# Side-chain replacements in a nanobody against a maturase domain

A tryptophan on one of the target's helices lies among aromatic rings and hydrocarbon side chains from the nanobody's loops. The target is a group II intron maturase-specific domain-containing protein from Bacteroidaceae.

Target sequence: MHKSSREAFTGFQPRISMKATTKIRATMRSWNLKSKSHTPLDCIAQMVNHILRGWINYYGKYGGKSFQKLLGYFDLLLARWAKVKYKTFRRKPMYVILKWLGNIADRNAVFYHWQIGLKPAKGTIKL

Starting nanobody: EVQLVESGGGLVQAGDSLRLSCTASGRTASIFQEAWFRQAPGKEREFVSVIIGFGIKTDYADSVRGRFSISADSAKNTVYLQMNSLKPEDTAVYYCAVGDNIDYRRSELEDYMDHWGQGTQVTVSS

Computed backbone of the complex, before any changes:
């Protein structure tokens, strides 16, 4: 979404449209990850990776920060899945679960966007 | 589909230190509990230590608390057990085990473990 000042002086930069953004979010919501709390994380990745790869291949060069935020939205959906799946996370702030996801991605980047570096930050978790 | 390989065991003197390692391979993305158990000759296998959710919780058997330290290196898919001030009663085969749960209850931990290593012998002479 945000662009460098140099790029602002060189004219229009390509972006993902609001219409495409809305459609991508709707598709992610249609996966209904919260209802899949009995599905292991790597199986969820197998279900959606080809779609994530397709989006990254299509939008990754010109979608900019707006597209990166969509992949962050997907990570938030994963965090909500984790809050349903695990009692330990249910009363914890979202940053705890996102940090946990970052640690998973550091160890084994099972989702395609994690493999290319678009992942939550890892770190120490204190409850 | 997960394979666990322990290393670092051996014969040492009382008071010495050893560091055990357990490296996981295969479907490692859902490993969220990493534990050490041990079995001395003629005894039942007993809990030693666990690390859960990349350090969200650690726990130790009372007999080793303060002497043993569990840690993990996420980048290497490896969990460590640092064993200090070793005693002859620490002599056992040490097993690593892993599971996919974050929710922890010590009395059920062994049943939650989906995959086990082959074990590494630790012998502490007096």
């Amino acid at each position: 979404m945000h662009k460098s000042s140099r790029e602002a002086f060189t004219g229009f930069q390509p972006r993902i449209s609001m219409k495409a953004t809305t459609k991508i979010r709707a598709t992610m919501r249609s996966w209904n990850l919260k209802s899949k709390s009995h599905t292991p994380l790597d199986c969820i990745a197998q279900m959606v990776n080809h779609i994530l790869r397709g989006w990254i291949n299509y939008y990754g060069k010109y979608g900019g920060k707006s597209f990166q935020k969509l992949l962050g939205y997907f990570d938030l959906l994963l965090a909500r899945w984790a809050k349903v799946k695990y009692k330990t996370f249910r009363r914890k702030p979202m940053y705890v679960i996102l940090k946990w996801l970052g640690n998973i991605a550091d160890r084994n980047a099972v989702f395609y966007h994690w493999q290319i570096g678009l992942k939550p930050a890892k770190g120490t978790i204190k409850l | 589909e997960v394979q666990l390989v322990e290393s670092g065991g051996g014969l040492v003197q009382a008071g010495d230190s050893l560091r055990l390692s357990c490296t996981a391979s295969g479907r490692t993305a859902s490993i969220f509990q990493e534990a050490w158990f041990r079995q001395a000759p003629g005894k039942e296998r007993e809990f030693v230590s666990v690390i859960i959710g990349f350090g969200i919780k650690t726990d130790y058997a009372d007999s080793v608390r303060g002497r043993f330290s569990i840690s993990a290196d996420s980048a290497k898919n490896t969990v460590y057990l640092q064993m200090n001030s070793l005693k002859p009663e620490d002599t056992a085969v040490y097993y690593c085990a892993v599971g996919d749960n974050i929710d922890y209850r010590r009395s059920e931990l062994e049943d939650y473990m989906d995959h086990w290593g082959q074990g590494t012998q630790v012998t502490v002479s007096s």

Residues are numbered sequentially along each chain, with no antibody scheme. All structures and effects here are computed, and none has been checked by experiment. Each mutant is built from and compared with the baseline, the best design so far.

## Ser30Asn

The nanobody's Ser30, in CDR1, only grazes the target's Pro40, Leu41, Asp42 and Arg107. With asparagine, computed binding goes up. The new side chain hydrogen-bonds to Asp42 and the backbone of Leu41, probably because its amide reaches farther than serine's hydroxyl. This mutant becomes the baseline.

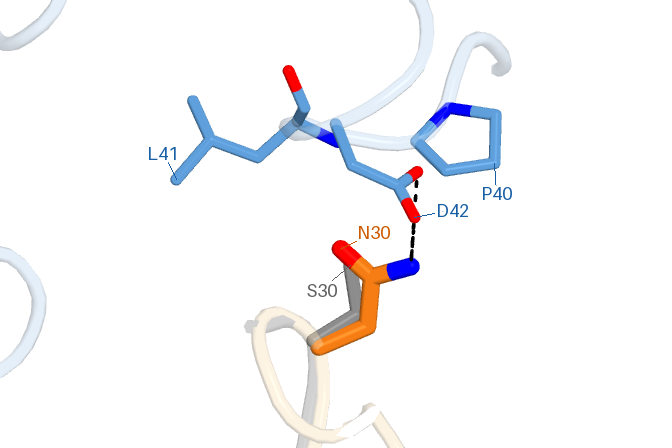
Ser30Asn near Pro40, Leu41 and Asp42, with the old side chain gray, the new one orange and target residues blue. These views use one predicted model apiece and draw its polar contacts as dashes; the discussion ignores those that don't recur across predictions.

## Ile56Val

In CDR2, Ile56 rests against the target's Phe89, Ile125 and Leu127. The valine mutant is predicted to bind worse. It keeps the same partners, but with one carbon fewer it may cover this hydrophobic patch less fully.

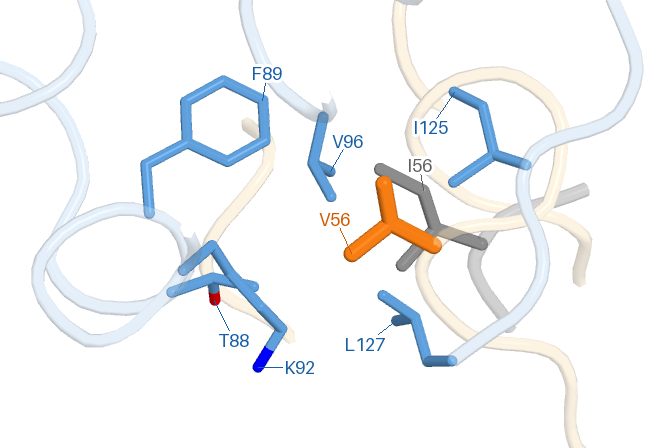
Ile56Val with target residues including Phe89, Ile125 and Leu127.

## Phe54Asp

Phe54 of CDR2 lies across the target's Trp100, Asn103, Ile104 and Arg107. Aspartate is strongly disfavored by the calculation. It still touches Asn103 and forms a salt bridge with Arg107, but leaves Trp100 and Ile104. The ion pair apparently cannot repay the lost nonpolar contact.

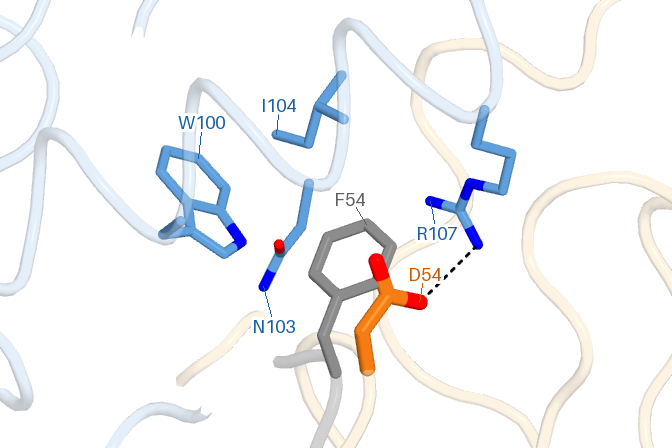
Phe54Asp beside the target's Trp100, Asn103, Ile104 and Arg107.

## Arg27Tyr

CDR1's Arg27 makes a salt bridge with the target's Asp42. Predicted affinity is much lower with tyrosine. The ring leans on Asp42 without pairing its charge, and nearby hydrogen bonds to the target's Leu41 and Asn108 disappear. Both losses plausibly contribute.

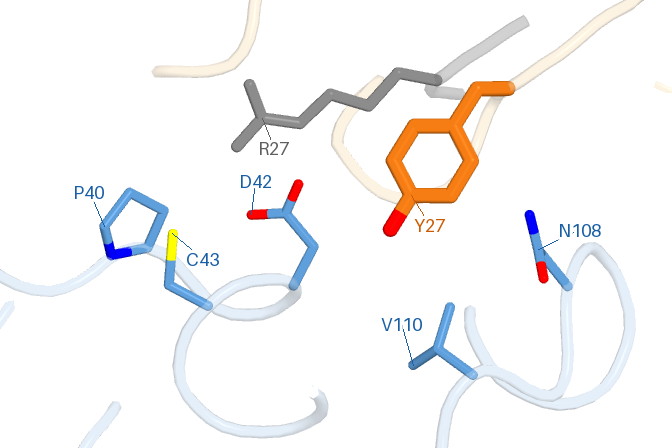
Arg27Tyr with the target's Asp42, Asn108 and their neighbors.

## Arg27Lys

Lysine keeps the positive charge that Arg27 presents to the target's Asp42. Computed binding goes down. The salt bridge is gone, and lysine merely brushes the target's Asn108, suggesting that the pairing needs arginine's reach and broad guanidinium group.

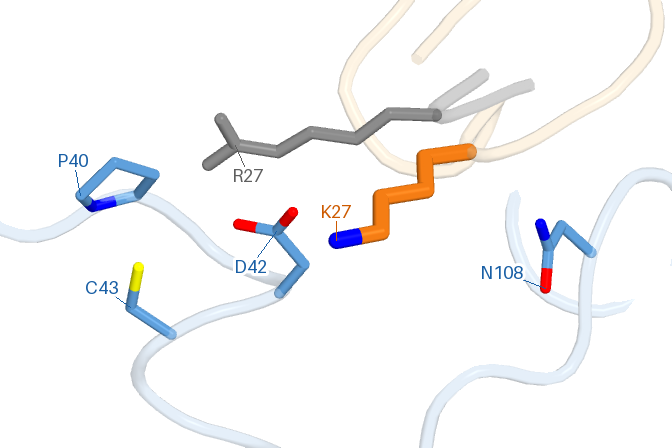
Arg27Lys near the target's Pro40, Asp42, Cys43 and Asn108.

## Phe32Tyr

Phe32, in CDR1, sits against the target's Trp100 and Ile104. Adding a hydroxyl leaves predicted affinity about level. Tyrosine keeps these contacts and also reaches the target's Tyr86, so either ring seems to suit. The baseline retains phenylalanine.

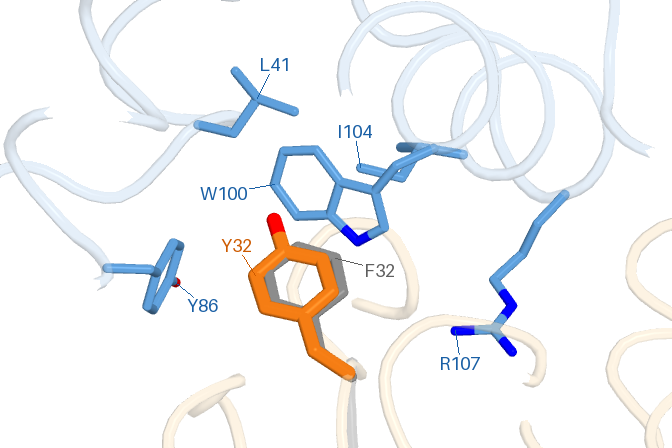
Phe32Tyr among target residues including Tyr86, Trp100 and Ile104.

## Ala29Leu

Ala29 of CDR1 touches the target's Asn108 and hydrogen-bonds through its backbone to Arg107. The calculation heavily disfavors leucine. No reliable bound arrangement emerges, so its contacts are unknown. The larger side chain may not fit where the loop runs so close to the target.

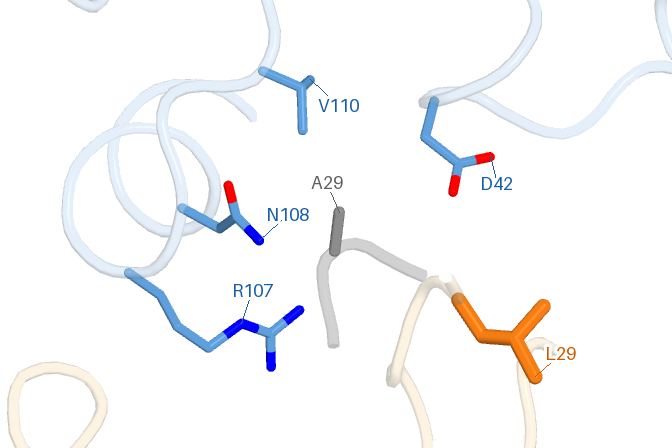
Ala29Leu laid onto the baseline's pose, near the target's Asp42, Arg107, Asn108 and Val110.

## Phe54Met

Methionine offers a flexible chain where Phe54's ring meets the target's Trp100, Asn103, Ile104 and Arg107. Computed binding is essentially unchanged. Methionine keeps all these partners, though some neighboring contacts lapse. Together with the aspartate result, this suggests that nonpolar bulk matters more than aromaticity. Phenylalanine stays.

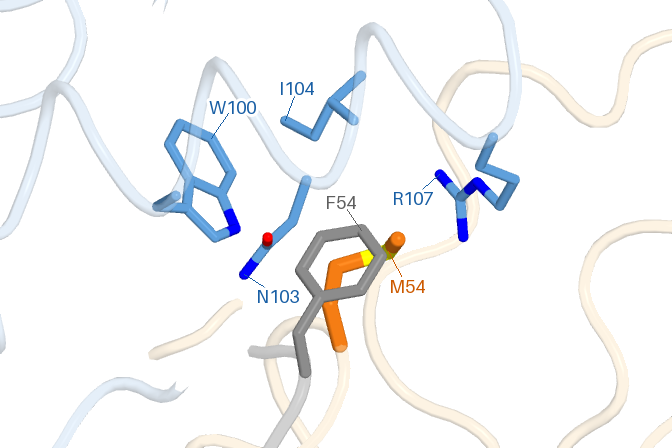
Phe54Met against the target's Trp100, Asn103, Ile104 and Arg107.

## Asn30Arg

The baseline's Asn30 hydrogen-bonds to the target's Asp42 and Leu41 backbone. With arginine, the nanobody is predicted to bind worse. It gains a salt bridge to Asp42 and contact with Pro40, but gives up the bond to Leu41. A compact amide appears to fit better than a long, charged chain.

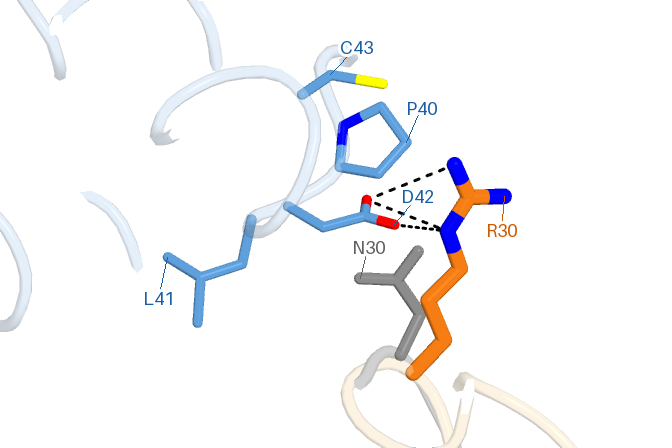
Asn30Arg beside the target's Pro40, Leu41, Asp42 and Cys43.

## Gly55Leu

Gly55, in CDR2, has only glancing contact with the target's Ile125. Leucine makes little difference to predicted affinity. It settles against the target's Phe89, Trp100, Ile125 and Leu127, but the nanobody's Ile56 loses Phe89 and CDR1 loses contacts with Asn108. Gains and losses may cancel, and glycine is kept.

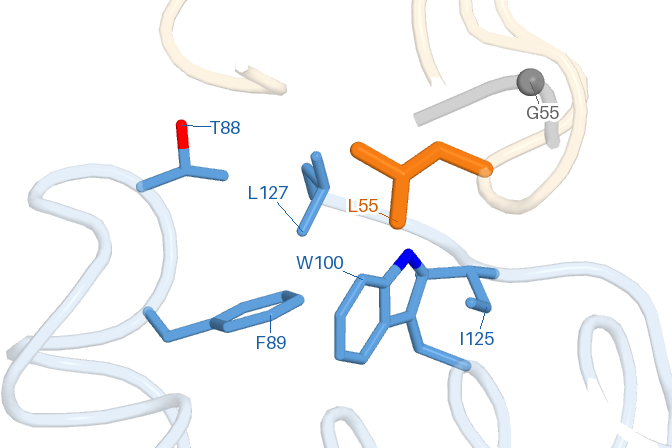
Gly55Leu with the target's Thr88, Phe89, Trp100, Ile125 and Leu127.

## Arg27Leu

This replacement puts a hydrocarbon where Arg27 pairs with the target's Asp42. Computed binding goes down sharply. Leucine scarcely reaches the target's Asn108, and the nanobody's Thr28 loses its hydrogen bonds to Arg107 and Asn108. As with tyrosine and lysine, the missing salt bridge is a likely cause.

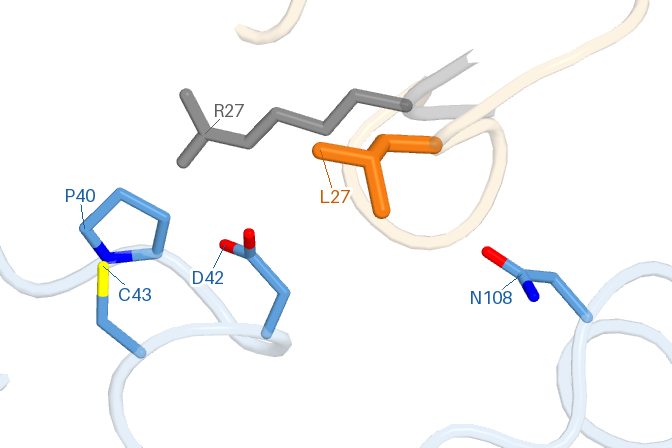
Arg27Leu near the target's Pro40, Asp42, Cys43 and Asn108.

## Gly55Tyr

Tyrosine adds a large ring at Gly55, which just skims the target's Ile125. The calculation favors this mutant, and it becomes the baseline. Tyr55 makes no consistent contact with the target, and a few interactions with Arg107 and Asn108 vanish, so the contacts do not explain the gain.

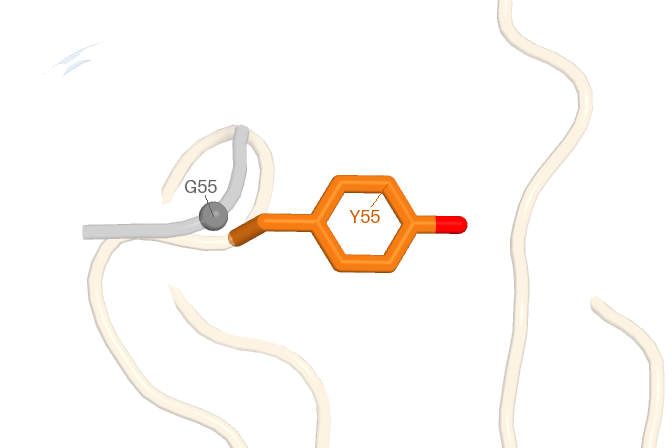
Gly55Tyr, with no target residue close enough to be drawn.

## Asn30Leu

Leucine resembles Asn30 in size, without the amide that now bonds to the target's Asp42 side chain and the backbones of Leu41 and Asp42. Predicted affinity is lower. Leucine lies against the target's Pro40, Leu41 and Asp42, but its side chain cannot hydrogen-bond, which probably accounts for the drop.

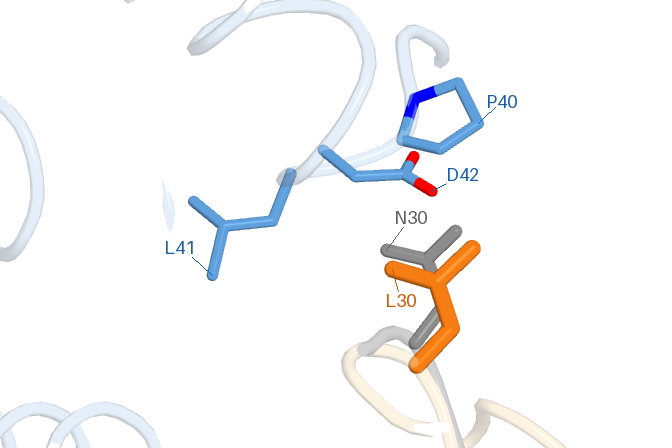
Asn30Leu beside the target's Pro40, Leu41 and Asp42.

## Ile102Gln

In CDR3, Ile102 contacts the target's Tyr86, Thr88 and Trp100. The glutamine mutant is predicted to bind better and becomes the baseline. The nanobody shifts on the target, with Gln102 against Lys85 and its backbone hydrogen-bonded to that of Lys87. A polar side chain may suit this lysine-rich edge, but CDR1 and CDR2 contacts also change, so the gain could come from the whole rearrangement.

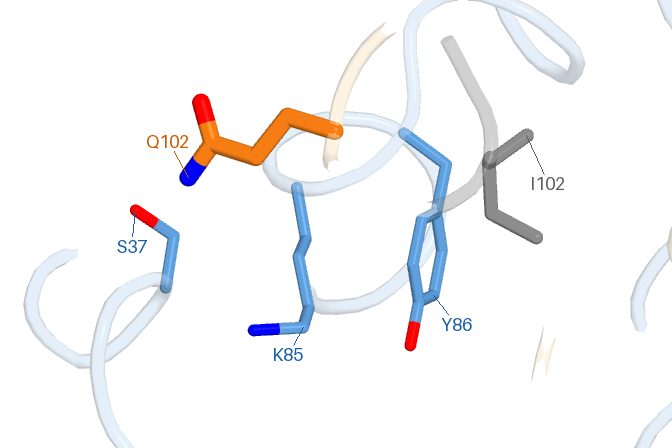
Ile102Gln, with the old nanobody laid onto the new pose, near the target's Ser37, Lys85 and Tyr86.

## Gly53Gln

Gly53 of CDR2 lies at the fringe of the target's Trp100. With glutamine, computed binding goes far down. The amide hydrogen-bonds to the target's Arg107, while the nanobody's Thr28 and Ile31 lose contact with that arginine. The added side chain may disturb how CDR1 sits.

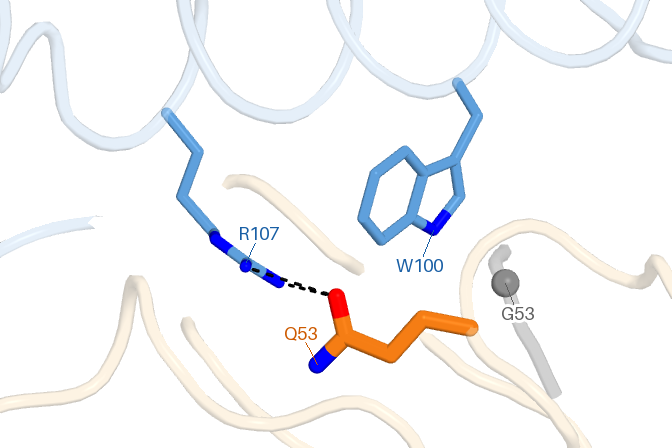
Gly53Gln with the target's Trp100 and Arg107.

## The resulting design

The best design carries Ser30Asn + Gly55Tyr + Ile102Gln. Its interface is modelled with confidence, and its predicted affinity is much higher than the starting nanobody's.

Final nanobody: EVQLVESGGGLVQAGDSLRLSCTASGRTANIFQEAWFRQAPGKEREFVSVIIGFYIKTDYADSVRGRFSISADSAKNTVYLQMNSLKPEDTAVYYCAVGDNQDYRRSELEDYMDHWGQGTQVTVSS

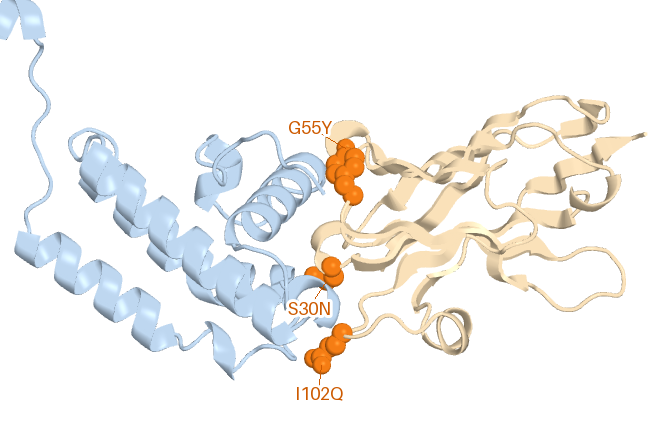
The final complex, with the target pale blue, the nanobody pale orange and the replaced side chains as orange spheres.

## What this target wants

Around the target's Asp42, the predictions favor specific polar partners: arginine at nanobody position 27 for the salt bridge, and asparagine at 30 for hydrogen bonds that extend to the target's backbone.

Around the target's Trp100 and Phe89, they favor nonpolar bulk: phenylalanine or tyrosine at nanobody position 32, phenylalanine or methionine at 54, and isoleucine over valine at 56. Glutamine is preferred to isoleucine at 102, beside the target's Lys85 and Lys87. Tyrosine is favored at 55 for reasons that remain unclear.

The calculations argue against replacing the nanobody's Arg27, putting aspartate at 54, or enlarging Ala29 and Gly53, though only one replacement is tried at each of those small residues. A new salt bridge or hydrogen bond is no guarantee of better computed binding when it costs contacts already in place.